Designing a minibinder for the DNA repair protein RadC

Target, RadC from Sphingopyxis: MILLEPIDKLPRAAGAAGFVSRDAEDAIARHLLRPMLFADREIALLAGFDAYGRLAGLESAAGDTTGRCVITPSCWNRLLGQRVATVLMAHNHPSGIARPSDADLRCTQEAGQFLRLLGIDLSDHLIFVESGHFSFRGAGLI

Starting binder, 76 residues: MTEREELERRFDEVLERLRKALPKNYIYIQPQPGPDGKYRVVVHIIREVGPGRFQPEEHDLTIEEAERFAEEKERQ

Predicted structure:
Amino acid sequence: MILLEPIDKLPRAAGAAGFVSRDAEDAIARHLLRPMLFADREIALLAGFDAYGRLAGLESAAGDTTGRCVITPSCWNRLLGQRVATVLMAHNHPSGIARPSDADLRCTQEAGQFLRLLGIDLSDHLIFVESGHFSFRGAGLI
Amino acid sequence: MTEREELERRFDEVLERLRKALPKNYIYIQPQPGPDGKYRVVVHIIREVGPGRFQPEEHDLTIEEAERFAEEKERQ
């Protein structure tokens, strides 16, 4: 059966639902995250913010060769040793393709479930490419 | 130019001055409400202290204090 996933429903659904162009990035994305994610391999960042939205902690880890976000227990322990009320996850895709991988989806779901048990909000997960970033929250994935 | 727009311009200038003066650090500036209605910012000087490990250093400043802070860093 040929279906009507219409061909046309392209990018609009993905792009409009989750992509933020570089010119539209907010101060956190433009001034905190992007400068730290400029690399020829995947890097993941965790930014922790206190209840007043002040940056309280910052950790990073290199992604593996499959593009997976790998965040170790030590990373979490150091971040969550601060007074953190929300966590913002970010990583880059050197490929230039902003769509999340299946591993990105699972990692984000697991992190959100873990943080929720601690009363901590996962505010978003952003995937950076040169032209902008994909937002999990903007796409309705969290 | 409104008072708000002028303050935003001054904060943007502080950001650029600090980046130039501290090229090995990441600089992040967050606005914060002040107790007397004055605009304040938290200036984060972020230093890499090991592979993948960062330490933010916080400075809670008025705009005038932030401008002096940038001047001090330029004179290191």
């Amino acid at each position: 059966m040929i279906l009507l996933e219409p061909i046309d429903k392209l990018p609009r659904a993905a792009g409009a639902a989750g992509f933020v162009s570089r010119d539209a990035e907010d101060a956190i994305a433009r001034h905190l995250l992007r400068p730290m994610l400029f690399a020829d391999r995947e890097i993941a960042l965790l930014a922790g913010f206190d209840a007043y939205g002040r940056l309280a902690g910052l950790e990073s880890a290199a992604g593996d060769t499959t593009g997976r976000c790998v965040i170790t227990p030590s990373c979490w322990n150091r971040l969550l040793g601060q007074r953190v009320a929300t966590v913002l996850m970010a990583h880059n895709h050197p490929s230039g393709i902003a769509r999340p991988s299946d591993a990105d989806l699972r990692c984000t779901q697991e992190a959100g479930q873990f943080l929720r048990l601690l009363g901590i909000d996962l505010s978003d997960h952003l995937i950076f490419v040169e032209s902008g970033h994909f937002s999990f929250r903007g796409a309705g994935l969290i | 130019m409104t008072e708000r727009e002028e303050l935003e311009r001054r904060f943007d200038e502080v950001l650029e001055r600090l980046r130039k003066a501290l090229p090995k650090n990441y600089i992040y500036i967050q606005p914060q409400p002040g107790p007397d209605g004055k605009y304040r910012v938290v200036v984060h000087i972020i230093r890499e202290v090991g592979p993948g490990r960062f330490q933010p250093e916080e400075h809670d400043l008025t705009i005038e204090e932030a401008e002096r802070f940038a001047e001090e860093k330029e004179r290191q």

The site on RadC combines a helical patch (I28, R30, H31, L32, P35, M36), a loop from Y52 to L55, and a strand from A56 to S60. The binder meets it with its first helix, three strands and a loop. All structures and outcomes here come from computational prediction, with nothing measured in a laboratory. Each trial is compared with the parent sequence, meaning the best design so far.

Trial 1. Q: Binder I46, in strand 2, rests against target L58. If I46H were the only difference from the parent sequence, would binding remain the same? A: No, it is predicted to decrease sharply, and I46 stays. No reliable bound arrangement emerges, probably because a polar ring suits this hydrophobic spot poorly.

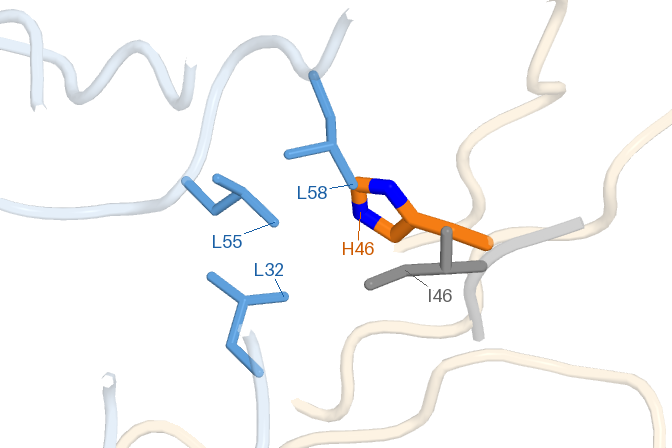
I46H laid onto the parent's pose, with the old side chain gray, the new one orange, and target L32, L55 and L58 blue. Here and below, any dashes link polar atoms that lie close in one sampled model; the description keeps to bonds found in a majority of the models.

Trial 2. Q: Binder R19, in helix 1, hydrogen-bonds to target H31. Judge the R19M variant: does binding drop? A: No, it is predicted to hold steady, and R19 stays. Methionine makes no lasting target contact, suggesting that the hydrogen bond contributes little.

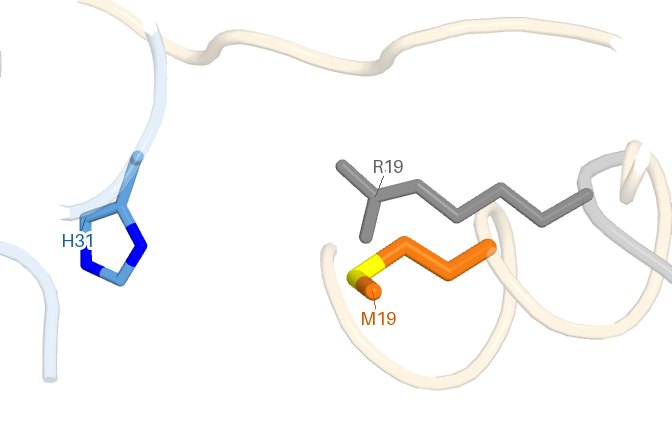
R19M with target H31.

Trial 3. Q: Binder G52, in a loop, hydrogen-bonds through its backbone to target S60. How does G52A alter the interaction? A: It leaves the predicted interaction essentially unaltered and is not kept. Alanine loses the backbone-to-backbone bond, keeps another bond to S60 and touches target A62. Nearby contacts are both gained and lost, and may cancel out.

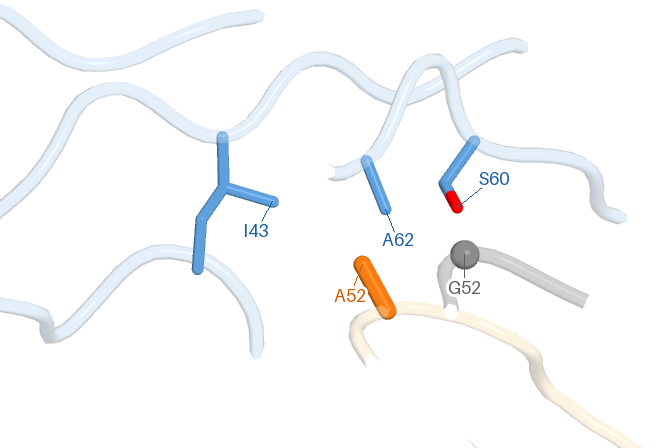
G52A with target I43, S60 and A62.

Trial 4. Q: Would I46W, at the strand 2 position touching target L58, hurt the binder's grip? A: Yes, predicted binding weakens greatly, and I46 stays. The variant cannot be placed on the target with confidence. Tryptophan is hydrophobic yet fails like histidine, so size and shape probably matter here.

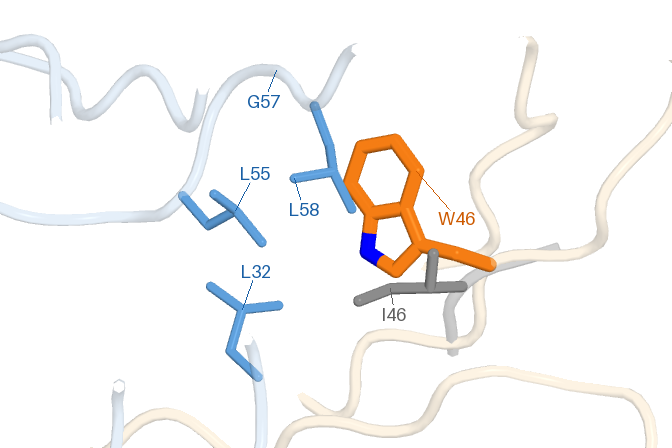
I46W with target L32, L55, G57 and L58.

Trial 5. Q: Binder P56, in strand 3, only grazes target L55. Is P56I worth making? A: Probably, yes. A gain in binding is predicted, and I56 joins the parent sequence. Isoleucine lies against target L55, G57 and L58. The gain may come from this packing, from removing a proline that suits a strand poorly, or both.

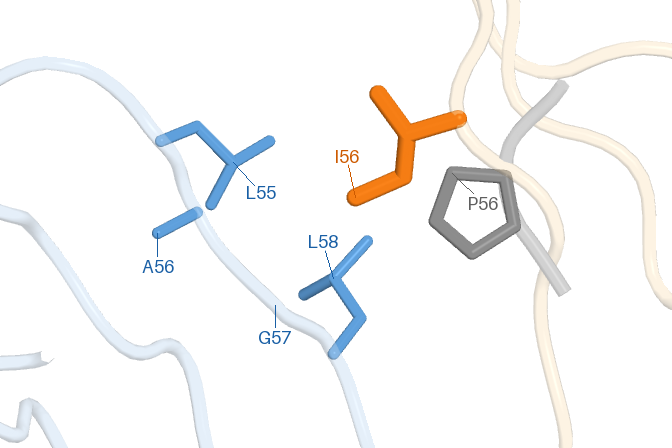
P56I with target L55, A56, G57 and L58.

Trial 6. Q: Binder Y26, in strand 1, contacts target P35 and M36. What is the expected effect of Y26I on binding? A: Essentially none is expected, and Y26 stays. Isoleucine reaches the same residues, so nonpolar contact seems sufficient without the ring or hydroxyl.

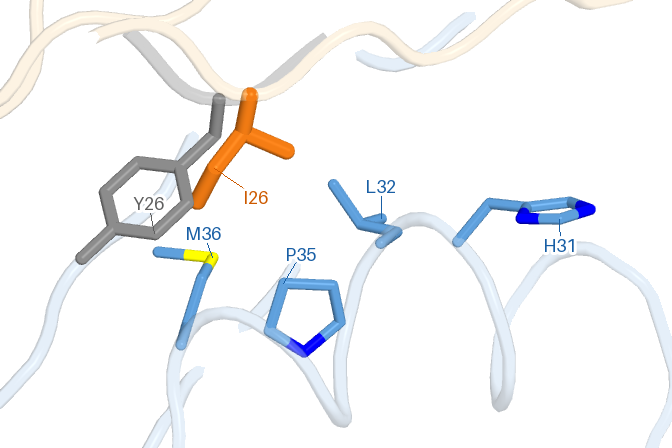
Y26I with target H31, L32, P35 and M36.

Trial 7. Q: Binder Y39, in strand 2, has no consistent target contact. With Y39R as the only replacement, would binding remain the same? A: Yes, it is predicted to stay about the same, and Y39 remains. Arginine does not engage the target either, which likely explains the result.

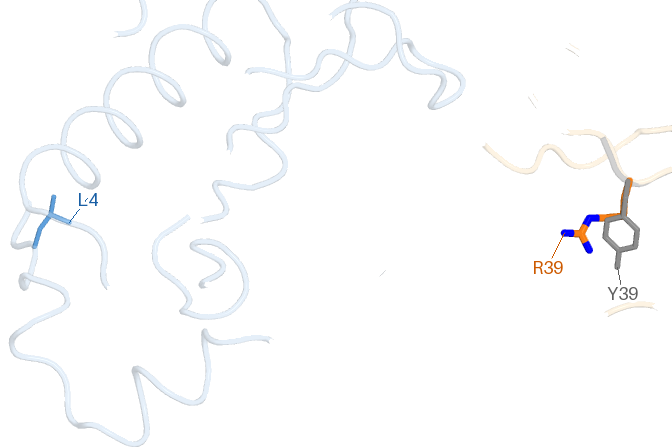
Y39R with target L4.

Trial 8. Q: Binder R4, in helix 1, has no regular partner on the target. Does binding drop with R4I? A: No, modelled binding holds steady, and R4 stays. Isoleucine finds no partner either. Binder Q30 picks up packing against target R54, apparently to little effect.

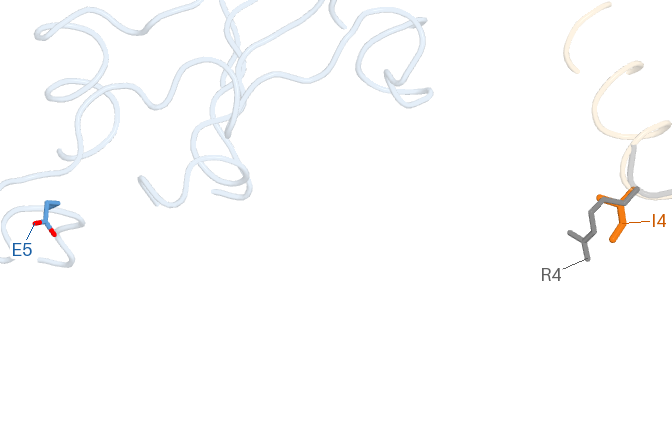
R4I with target E5.

Trial 9. Q: Binder P31, in strand 1, makes no lasting target contact. How does P31I alter the interaction? A: The predicted interaction is enhanced, and I31 is carried forward. Isoleucine makes no lasting contact itself, but binder Y28 gains packing against target H31, binder Q30 packs against target R54, and binder Q32 hydrogen-bonds to the backbone of target Y52. Removing proline may let the strand position these neighbours better.

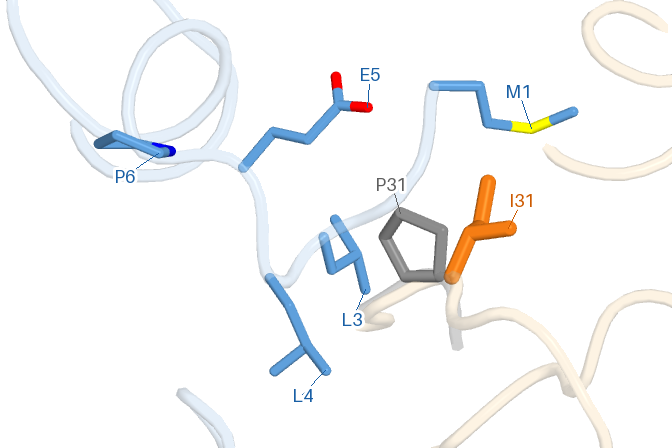
P31I with target M1, L3, L4, E5 and P6.

Trial 10. Q: Binder D60, in strand 3, forms a salt bridge with target R54. Would D60W hurt the binder's grip? A: Yes, it is predicted to weaken binding, so D60 stays. Tryptophan leans on R54 but cannot pair with its charge, and that arginine also loses its hydrogen bond with binder Q32 and its packing with binder V42. The aspartate probably helps hold it in place.

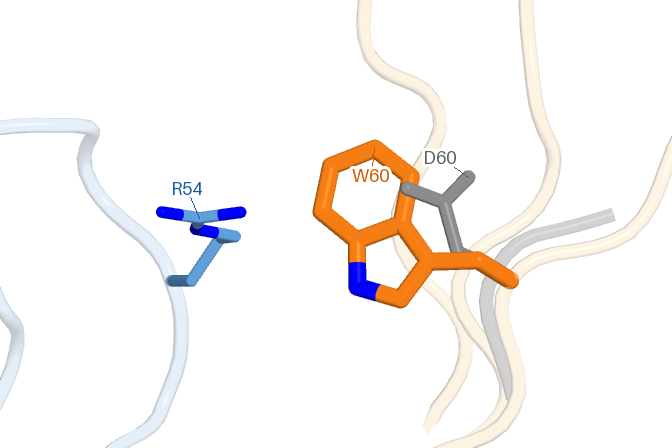
D60W with target R54.

Trial 11. Q: Binder Y26 touches target P35 and M36, while binder I46 touches target L58. Are Y26L and I46W worth making together? A: Probably not; binding is predicted to fall steeply, and neither is kept. No dependable complex emerges. I46W is the likely cause, given its effect alone, though Y26L is not tested separately.

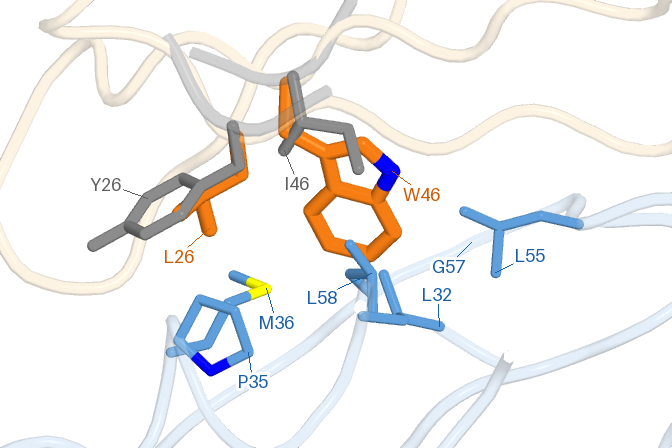
Y26L and I46W laid onto the parent's pose, with target L32, P35, M36, L55, G57 and L58.

Trial 12. Q: Binder F11, in helix 1, has no consistent target contact, while binder Y28, in strand 1, sits against target I28, H31, L32 and L55. What is the expected effect of F11R with Y28L? A: The pair is expected to enhance binding, and both enter the parent sequence. Leucine keeps the contacts with I28, L32 and L55, while arginine takes up packing against H31, despite lying near the like charge of target R30. Leucine may fit the aliphatic patch better, but neither replacement can be credited alone.

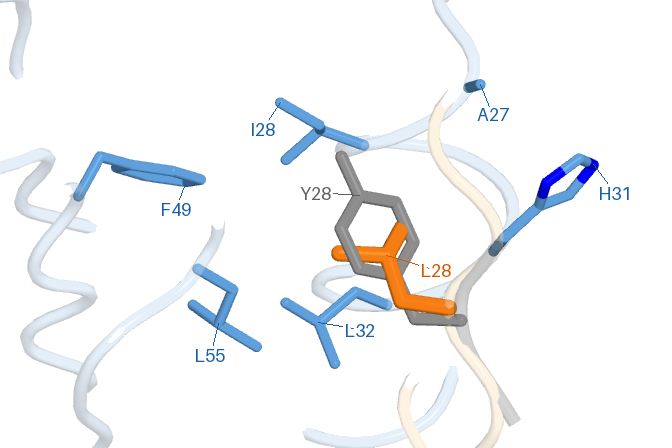
Y28L with target A27, I28, H31, L32, F49 and L55.

Trial 13. Q: In strand 3, binder F54 covers target M36, L58, E59 and S60, and binder I56 touches target L55 and G57. If F54Y and I56N were the only differences, would binding remain the same? A: Yes, predicted binding is about the same, and neither is kept. Tyrosine preserves the ring's contacts and adds a hydrogen bond to S60, while asparagine merely brushes L55. Binder R19 also gains a bond to the backbone of target R30. Gains may offset lost packing, or position 56 may chiefly benefit from not being proline.

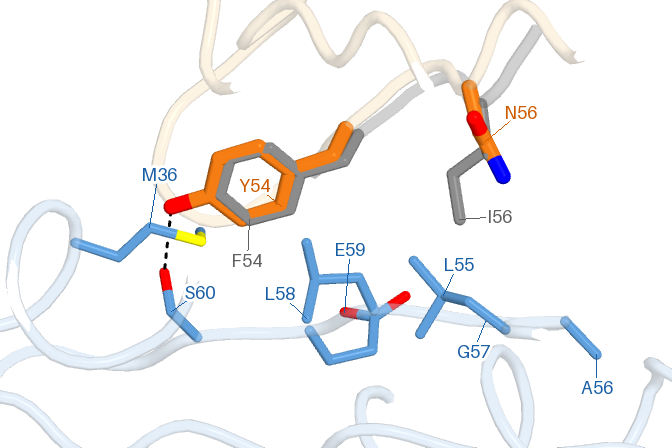
F54Y and I56N with target M36 and L55 through S60.

Trial 14. Q: Binder H44, in strand 2, rests on target L55, and binder I56 meets target L55 and G57. Judge H44I with I56F: does binding drop? A: Yes, it is predicted to drop sharply, and the parent sequence stands. Isoleucine hardly reaches L55, while phenylalanine spreads across target L55 to L58. The binder shifts, and its G52 loses the backbone-to-backbone bond with target S60. The bulkier ring, the loss of histidine, or both may be responsible.

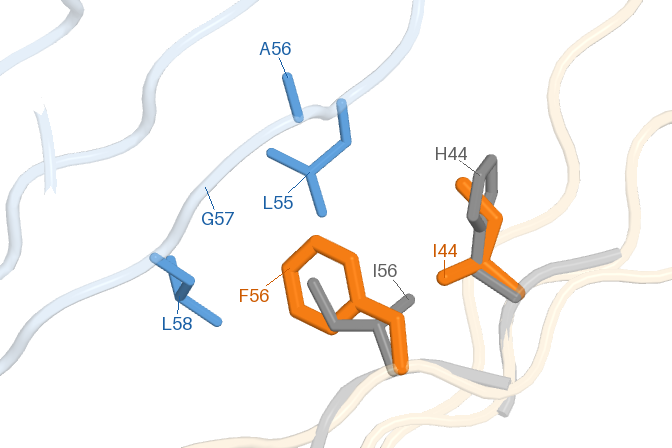
H44I and I56F with target L55 through L58, the old binder laid onto the new pose.

Trial 15. Q: Binder Q32, in strand 1, hydrogen-bonds to the target's Y52 backbone and R54, and also packs against that arginine. Binder F54 covers target M36, L58, E59 and S60. How do Q32L and F54E together alter the interaction? A: They leave the predicted interaction much as it is, and neither is adopted. Leucine retains only the packing against target R54. Glutamate still touches M36 and L58 and hydrogen-bonds to S60, which may compensate for the losses.

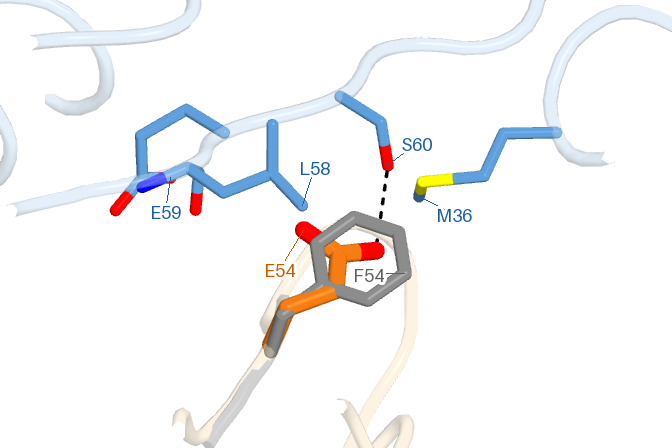
F54E with target M36, L58, E59 and S60, the old binder laid onto the new pose.

Trial 16. Q: In strand 3, binder R53 lies against the like-charged target R78, and binder F54 covers target M36 and L58 to S60. Would R53F with F54V hurt the binder's grip? A: Yes, predicted binding weakens greatly, and both are discarded. The new phenylalanine still touches R78, but valine reaches only L58. Binder G52 loses its backbone-to-backbone bond with target S60, although binder H44 gains a bond to the target's L55 backbone. Valine's short reach is a plausible cause, but the replacements are not tested apart.

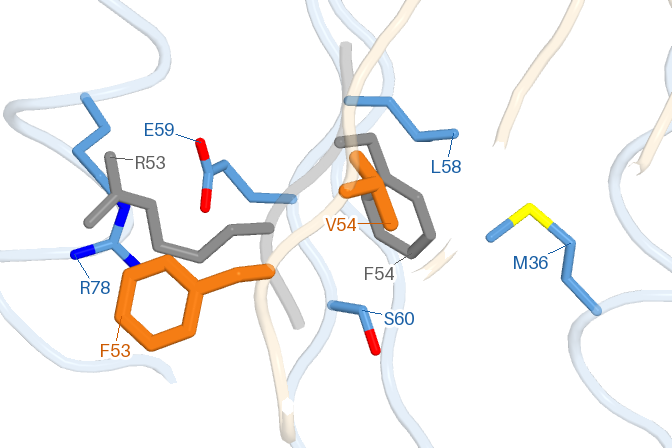
R53F and F54V with target M36, L58, E59, S60 and R78.

The best design carries F11R, Y28L, P31I and P56I. Its interface is modelled with confidence, and it is predicted to bind far better than the starting binder.

Final binder: MTEREELERRRDEVLERLRKALPKNYILIQIQPGPDGKYRVVVHIIREVGPGRFQIEEHDLTIEEAERFAEEKERQ

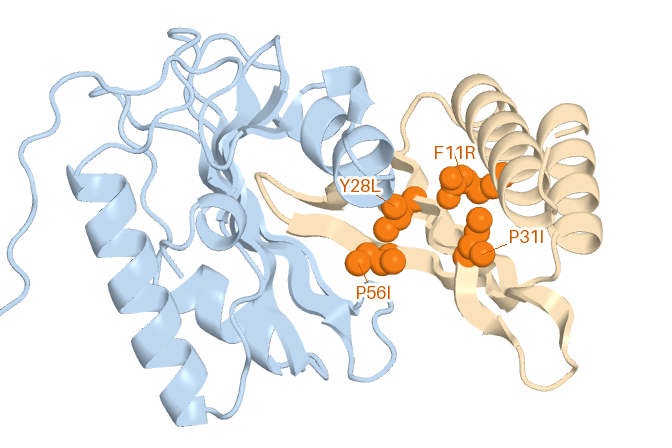
The whole final complex, with the target pale blue, the binder pale orange, and side chains that differ from the start as orange spheres.

Against RadC, the predictions favor well-fitted hydrophobic side chains over target I28, L32, M36, L55 and L58. On the binder, that means isoleucine at 46, leucine at 28 (tested only alongside R11), and tyrosine or isoleucine at 26. Position 54 appears to need enough reach to touch both target M36 and L58, as phenylalanine, tyrosine and glutamate do. Isoleucine is favored over proline at strand positions 31 and 56, even though 31 has no steady contact of its own.

Around this core, the favored design pairs binder E58 and D60 with the charge of target R54, bonds binder Q30, Q32 and G52 to the target's backbone, and rests binder H44 on target L55. The predictions argue against histidine or tryptophan at 46 and against trading the acid at 60 for tryptophan. They also disfavor H44I with I56F and R53F with F54V, both of which cost the backbone pairing between binder G52 and target S60.